User: The target is the putative Se/S carrier protein-like domain-containing protein from Eubacteriales.

Target sequence: MDYGVITFTSTYGAIYAQKVLRGVADVLTMPVLREISLGCGIAVRFQPEDLDAVRAALAASTLKPGEYAFYGVTGSGGALRAERLP

Starting minibinder: HNFKKLSPEEEARLHQMLMVAFTQFAVKFLDKGKDNRNDASLERFFEKSDSMGFYEYVDGIKELFREHPQLKRGLFAQNRDDPELMEVLEEFFN

Here is the predicted structure of the unmutated complex.
């Protein structure tokens, strides 16, 4: 994947997740991708090498598993593909 | 700059732009102060914001700025180098 994306059921969850990820990974706030189009309009982007650290940090937080989801993104523009990760 | 009659597409674009900017600002702002009383106001706003239309979102931010003027100064300062966003902030919040 070229980068990872985390989607959230709420903007509140997205804000909290970014606070949890401070010091764990450099992340970017972004609009949710049209290809995903789920949850709130805010998503969080992370580098592929940080996936395990990001997973562990969110799993240890007070966020419930159903409040966020991971996607792997490949390509750009019209060739953009987003795949749900386990 | 015809902010008086926004098309649905323009409204959605401005809404998304404000959501990203204000969300990013809120993350940074909350990290700066552990004892900041306006944290509760921001959390309450963001609990409801997912159901807001564009004008409700703007009005909600205006109320936060009235209650906590430092949020307005911070958001404008954080984004001063983004002229497109600054036009929107000036139009709706000044």

All structures and binding effects here are predicted, not measured.

With leucine in place of the binder's Ser49, what outcome would you anticipate?

Reply: A predicted decline. Ser49, on helix 2, only grazes the target's Thr11, and with leucine the binder cannot be placed reliably. There may be too little room for a larger side chain.

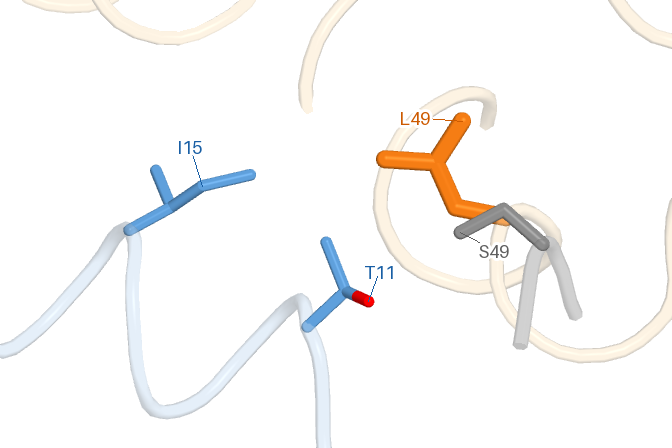
Leucine (orange) in place of Ser49 (gray), with target residues Thr11 and Ile15 (blue). In every panel, a dashed line is a polar contact in that particular model; the description keeps to bonds found in a majority of the models.

User: With alanine in place of Val20 and aspartate in place of Glu43, does the binder hold on as well as before?

Reply: No, it is predicted to hold on far less well. Val20, on helix 1, rests against the target's Pro31, and Glu43, on helix 2, against its Tyr12. No convincing arrangement emerges afterwards. Shortening both may remove support from both helices, but their effects cannot be separated.

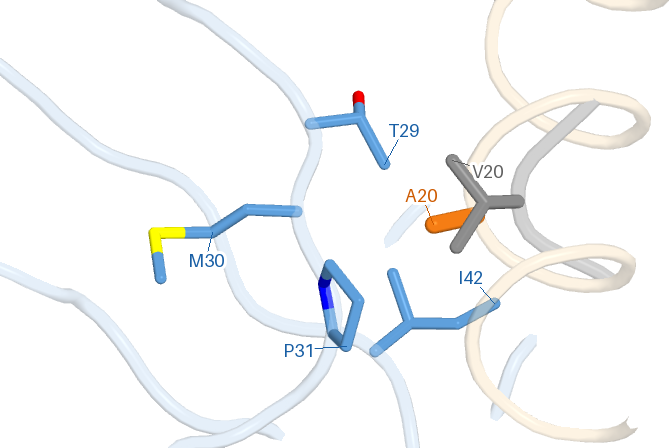
Alanine in place of Val20, with target Thr29, Met30, Pro31 and Ile42.

User: Tighter or looser binding with leucine in place of Gln16?

Reply: Looser, by prediction. This helix 1 position leaves the target's Pro31 and merely brushes its Gly41, while target Ile42 meets the binder's Met19 instead of Thr23. That suggests an unhelpful shift in packing.

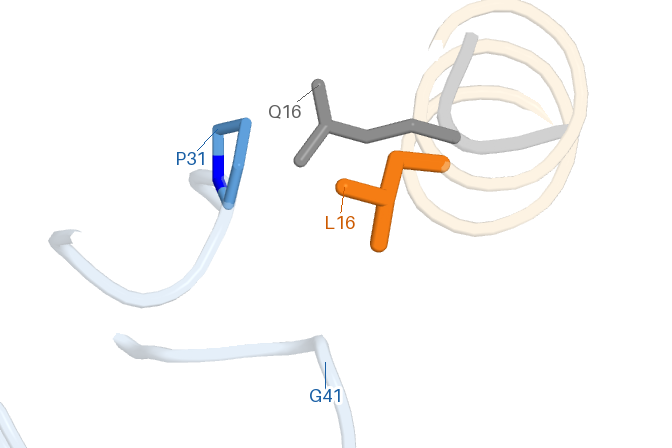
Leucine in place of Gln16, with target Pro31 and Gly41.

User: If asparagine in place of Phe46 were the only difference from the running best, would binding remain the same?

Reply: No, it is expected to decrease. Phe46, on helix 2, lies against target Thr11, Tyr12 and Ile15, whereas the variant's placement is uncertain. A small polar amide probably cannot replace that broad nonpolar ring.

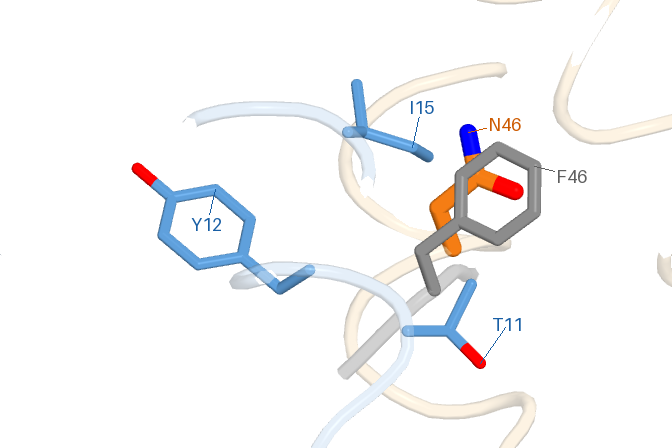
Asparagine in place of Phe46, with target Thr11, Tyr12 and Ile15.

User: Is the variant with arginine in place of Gln16 worse at binding?

Reply: No, it is predicted to be about equivalent. Arginine loses the target's Pro31 and finds no lasting partner, so that contact seems dispensable. Unlike leucine, it keeps the position polar. The starting design remains the running best.

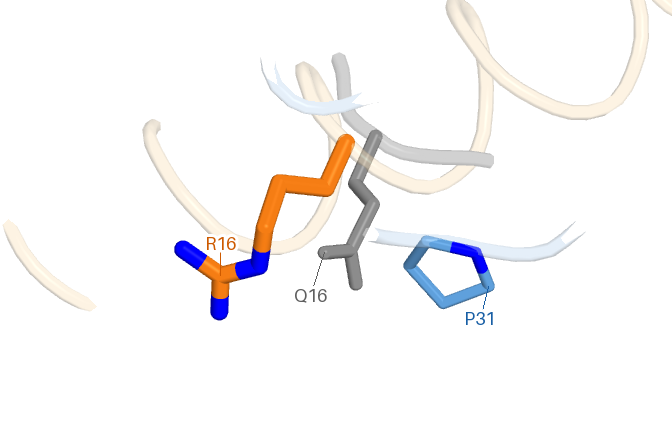
Arginine in place of Gln16, with target Pro31.

User: What would you anticipate from aspartate in place of Met19 and methionine in place of Val27?

Reply: A large predicted decline. On helix 1, Met19 skims target Ile42, and Val27 nestles against target Ile15 and Gln18. The variant has no dependable fit. A charge near nonpolar surface, crowding by the longer methionine, or both could be responsible.

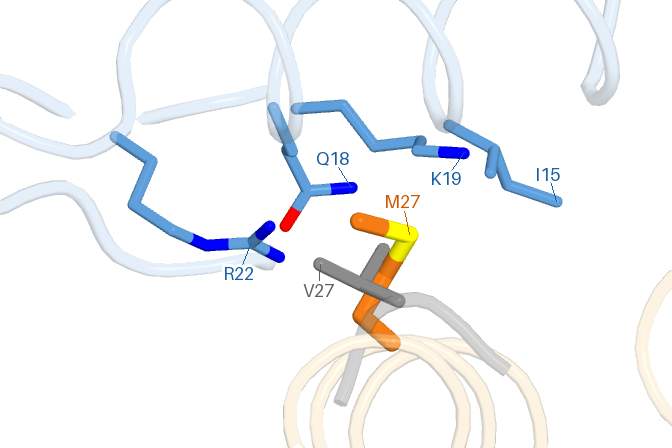
Methionine in place of Val27, with target Ile15, Gln18, Lys19 and Arg22.

User: With tyrosine in place of Thr23 and threonine in place of Glu43, does the binder still hold on as well?

Reply: No, its modelled hold is weaker. Thr23, on helix 1, sits against target Ile15 and Ile42, and Glu43 against target Tyr12. The new contacts are uncertain. Tyrosine may be too bulky, though this step isolates neither replacement.

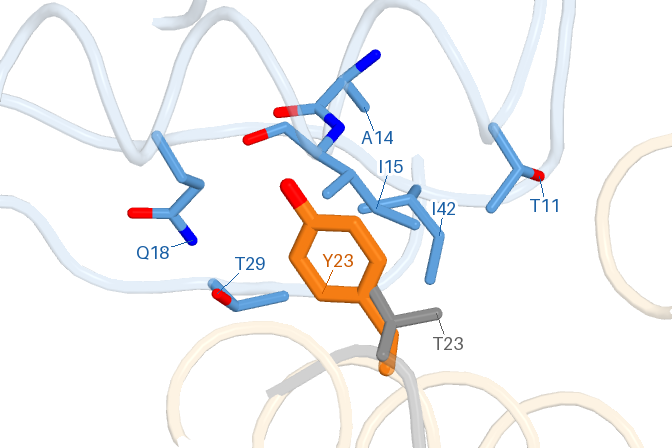
Tyrosine in place of Thr23, with target residues including Ile15, Thr29 and Ile42.

User: Tighter or looser with arginine in place of Glu47?

Reply: Tighter, the prediction says. Glu47, on helix 2, has no stable contact with the target, but arginine reaches target Tyr12. Its long chain and flat, charged tip plausibly suit an aromatic ring. This becomes the running best.

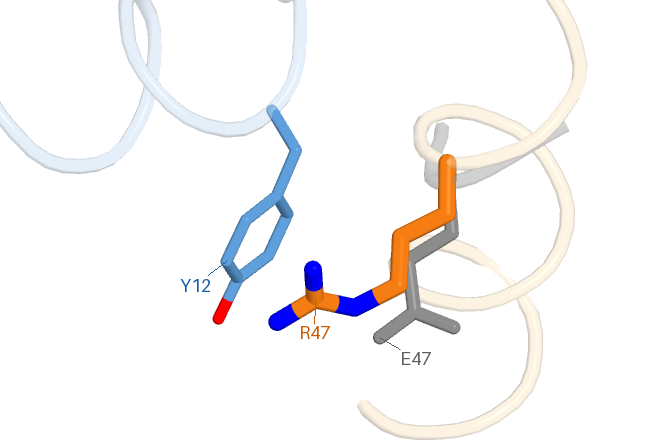
Arginine in place of Glu47, with target Tyr12.

User: If valine in place of Thr23 were the only change, would binding stay the same?

Reply: No, computed binding increases. In this design, either residue touches target Ile15, Thr29 and Ile42. Valine keeps threonine's branched shape but trades a hydroxyl for a methyl, probably a better match for this largely nonpolar patch. Val23 is carried forward.

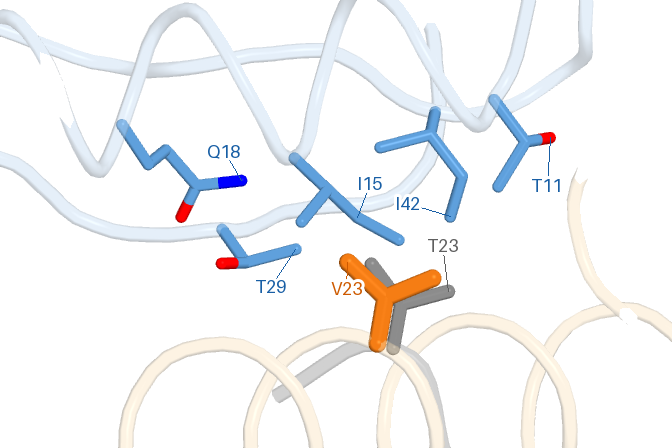
Valine in place of Thr23, with target residues including Ile15, Thr29 and Ile42.

User: Is binding worse with arginine in place of Asp50?

Reply: Yes, it is predicted to be far worse. Asp50, on helix 2, leans on target Ser10 and hydrogen-bonds to the backbone and side chain of target Thr11. Arginine only brushes target Thr9, Gly39 and Cys40. It cannot accept hydrogen bonds as aspartate does, and a new bond from the binder's Ser49 to Thr11 apparently fails to compensate.

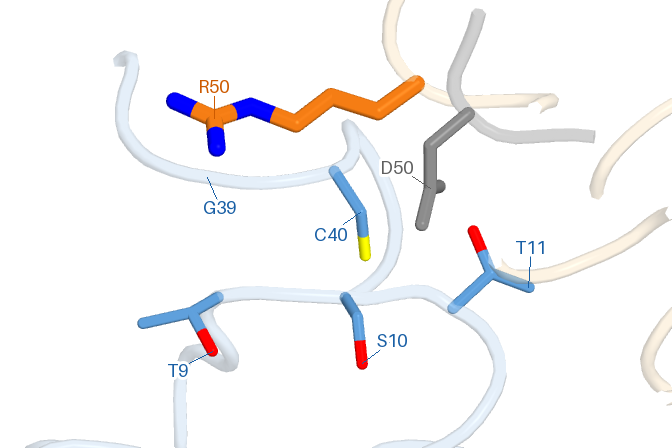
Arginine in place of Asp50, with target Thr9, Ser10, Thr11, Gly39 and Cys40.

User: What outcome would you expect with tyrosine in place of Met19?

Reply: A steep decline in predicted binding. Methionine hardly reaches target Ile42, while tyrosine presses against target Thr11, Gly41 and Ile42 and hydrogen-bonds to Thr11. These added contacts do not explain the loss.

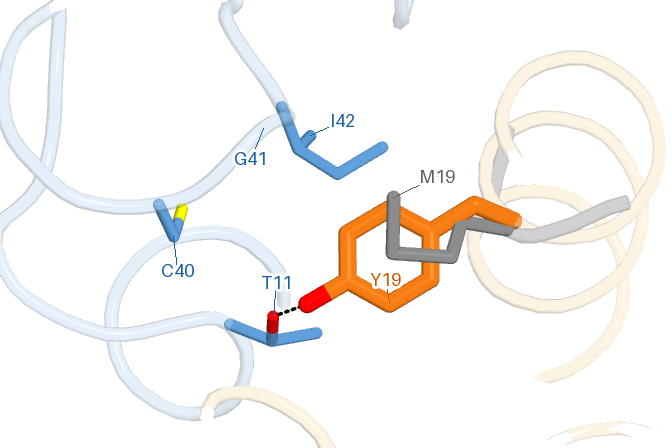
Tyrosine in place of Met19, with target Thr11, Cys40, Gly41 and Ile42.

User: Does the binder hold on as well with glutamate in place of Gln16?

Reply: Yes, about as well in the prediction. Glutamate, similar in shape and also polar, retains the contact with target Pro31. Charge seems to matter little here, and Gln16 stays.

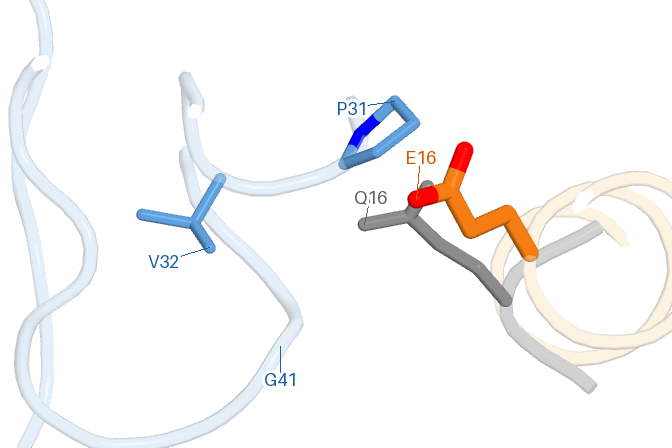
Glutamate in place of Gln16, with target Pro31, Val32 and Gly41.

User: Tighter or looser with asparagine in place of Val23?

Reply: Much looser, as modelled. Asparagine still meets target Ile15, Thr29 and Ile42 and adds a hydrogen bond to target Gln18, while the binder's Met19 settles against Ile42. Burying a polar amide between isoleucines probably costs more than these gains repay.

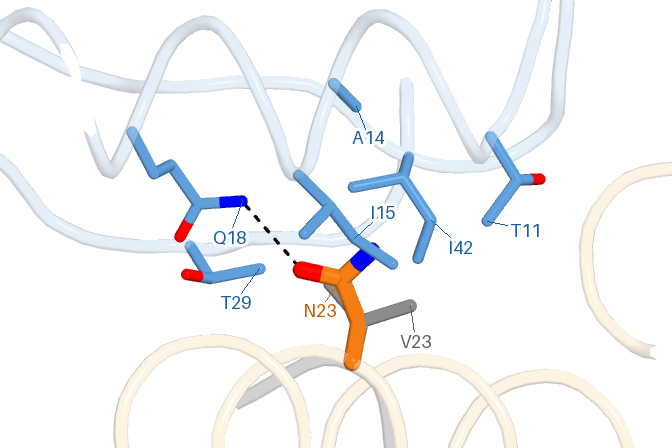
Asparagine in place of Val23, with target residues including Ile15, Gln18, Thr29 and Ile42.

User: With serine in place of Gln24 as the only difference, would binding remain the same?

Reply: Yes, predicted binding is essentially unchanged. Gln24, on helix 1, touches target Thr29 and hydrogen-bonds to its backbone. The shorter serine keeps the touch without the bond, suggesting that bond adds little. The replacement is not kept.

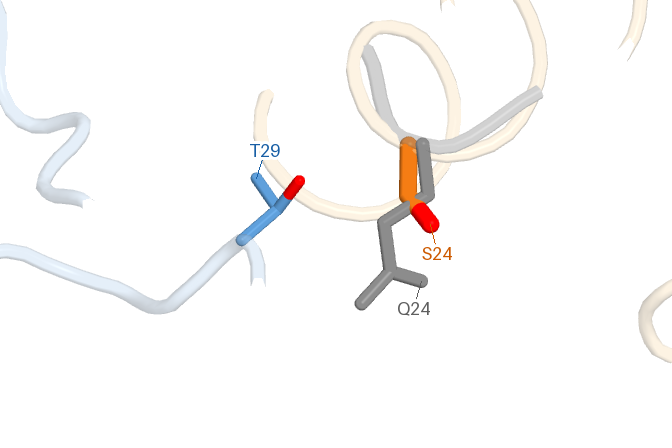
Serine in place of Gln24, with target Thr29.

User: Is the variant with arginine in place of Gln24 and alanine in place of Asp31 worse at binding?

Reply: No, it is predicted to be better. Arginine preserves the packing and backbone hydrogen bond at target Thr29. Further along helix 1, alanine gives up Asp31's salt bridge to target Arg22, leaving a glancing contact. The contacts do not explain the gain, and neither replacement can be credited alone. Both join the running best.

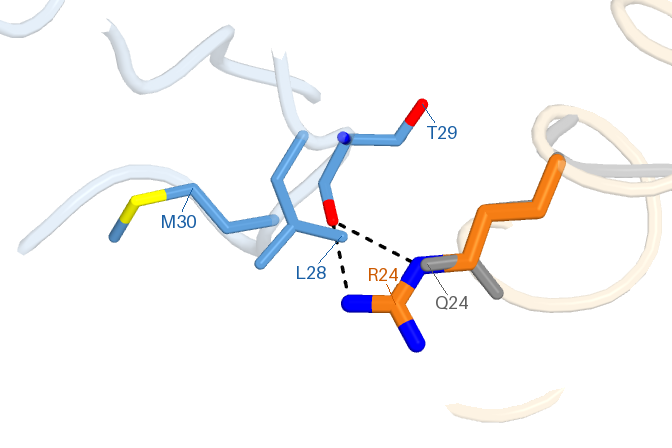
Arginine in place of Gln24, with target Leu28, Thr29 and Met30.

User: What would you anticipate with alanine in place of Asn38?

Reply: A predicted improvement. Neither residue makes steady contact with the target, but the binder's Arg47 gains a hydrogen bond to target Tyr12. Alanine favors helices more than asparagine does, so it may steady helix 2, where it sits. Ala38 is kept.

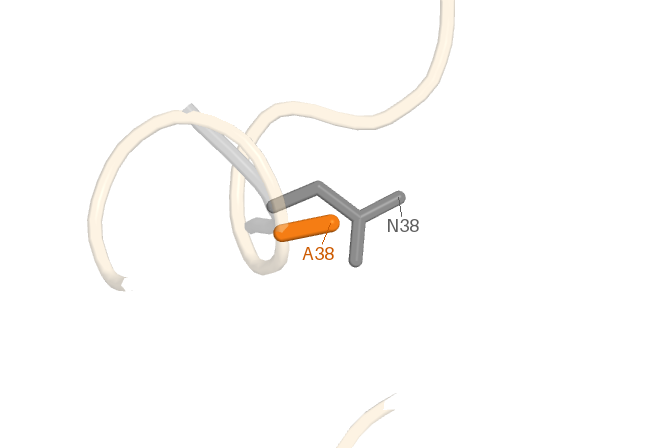
Alanine in place of Asn38, with no target residue near enough to draw.

User: With leucine in place of Glu43, does the binder hold on as well as before?

Reply: Yes, its computed hold is about the same. Both side chains lie against target Tyr12, so the negative charge appears unnecessary. Glu43 stays.

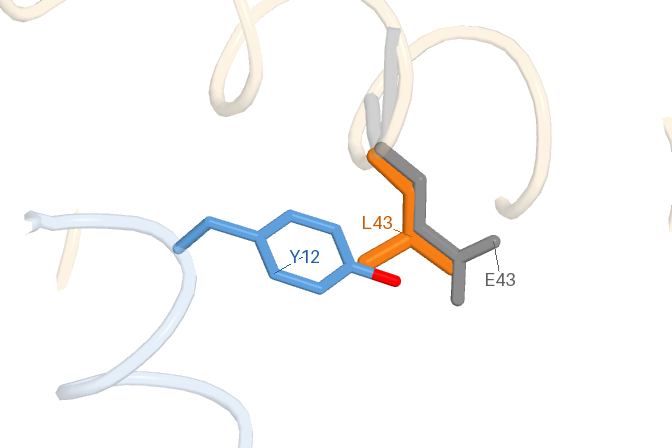
Leucine in place of Glu43, with target Tyr12.

User: Which design is best overall?

Reply: The one carrying Val23, Arg24, Ala31, Ala38 and Arg47. Its interface is modelled with confidence, and it is predicted to bind far better than the start.

Its sequence: HNFKKLSPEEEARLHQMLMVAFVRFAVKFLAKGKDNRADASLERFFRKSDSMGFYEYVDGIKELFREHPQLKRGLFAQNRDDPELMEVLEEFFN

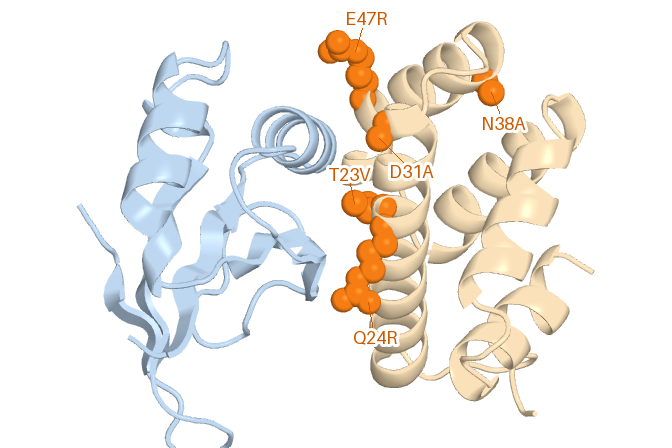
The final complex, with the target pale blue, the binder pale orange and side chains that differ from the start as orange spheres.

User: What does this target want from a binder?

Reply: The predictions favor compact nonpolar side chains on helix 1, most clearly Val23 against target Ile15, Thr29 and Ile42. Val20 covers target Pro31 and Val27 meets target Ile15 and Gln18, though neither is tested alone. On helix 2, they favor aromatic Phe46 against target Thr11 and Ile15, Asp50 accepting hydrogen bonds from Thr11, and Arg47 reaching target Tyr12. They also favor helix-friendly Ala38 away from the interface, and Arg24 with Ala31 as a pair.

Binder position 16 tolerates long polar residues of either charge, 24 tolerates serine, and 43 leucine. The predictions argue against asparagine at 23 or 46, arginine at 50, tyrosine at 19, and leucine at 16 or 49. Matching each patch's size and polarity appears to matter more than simply adding contacts.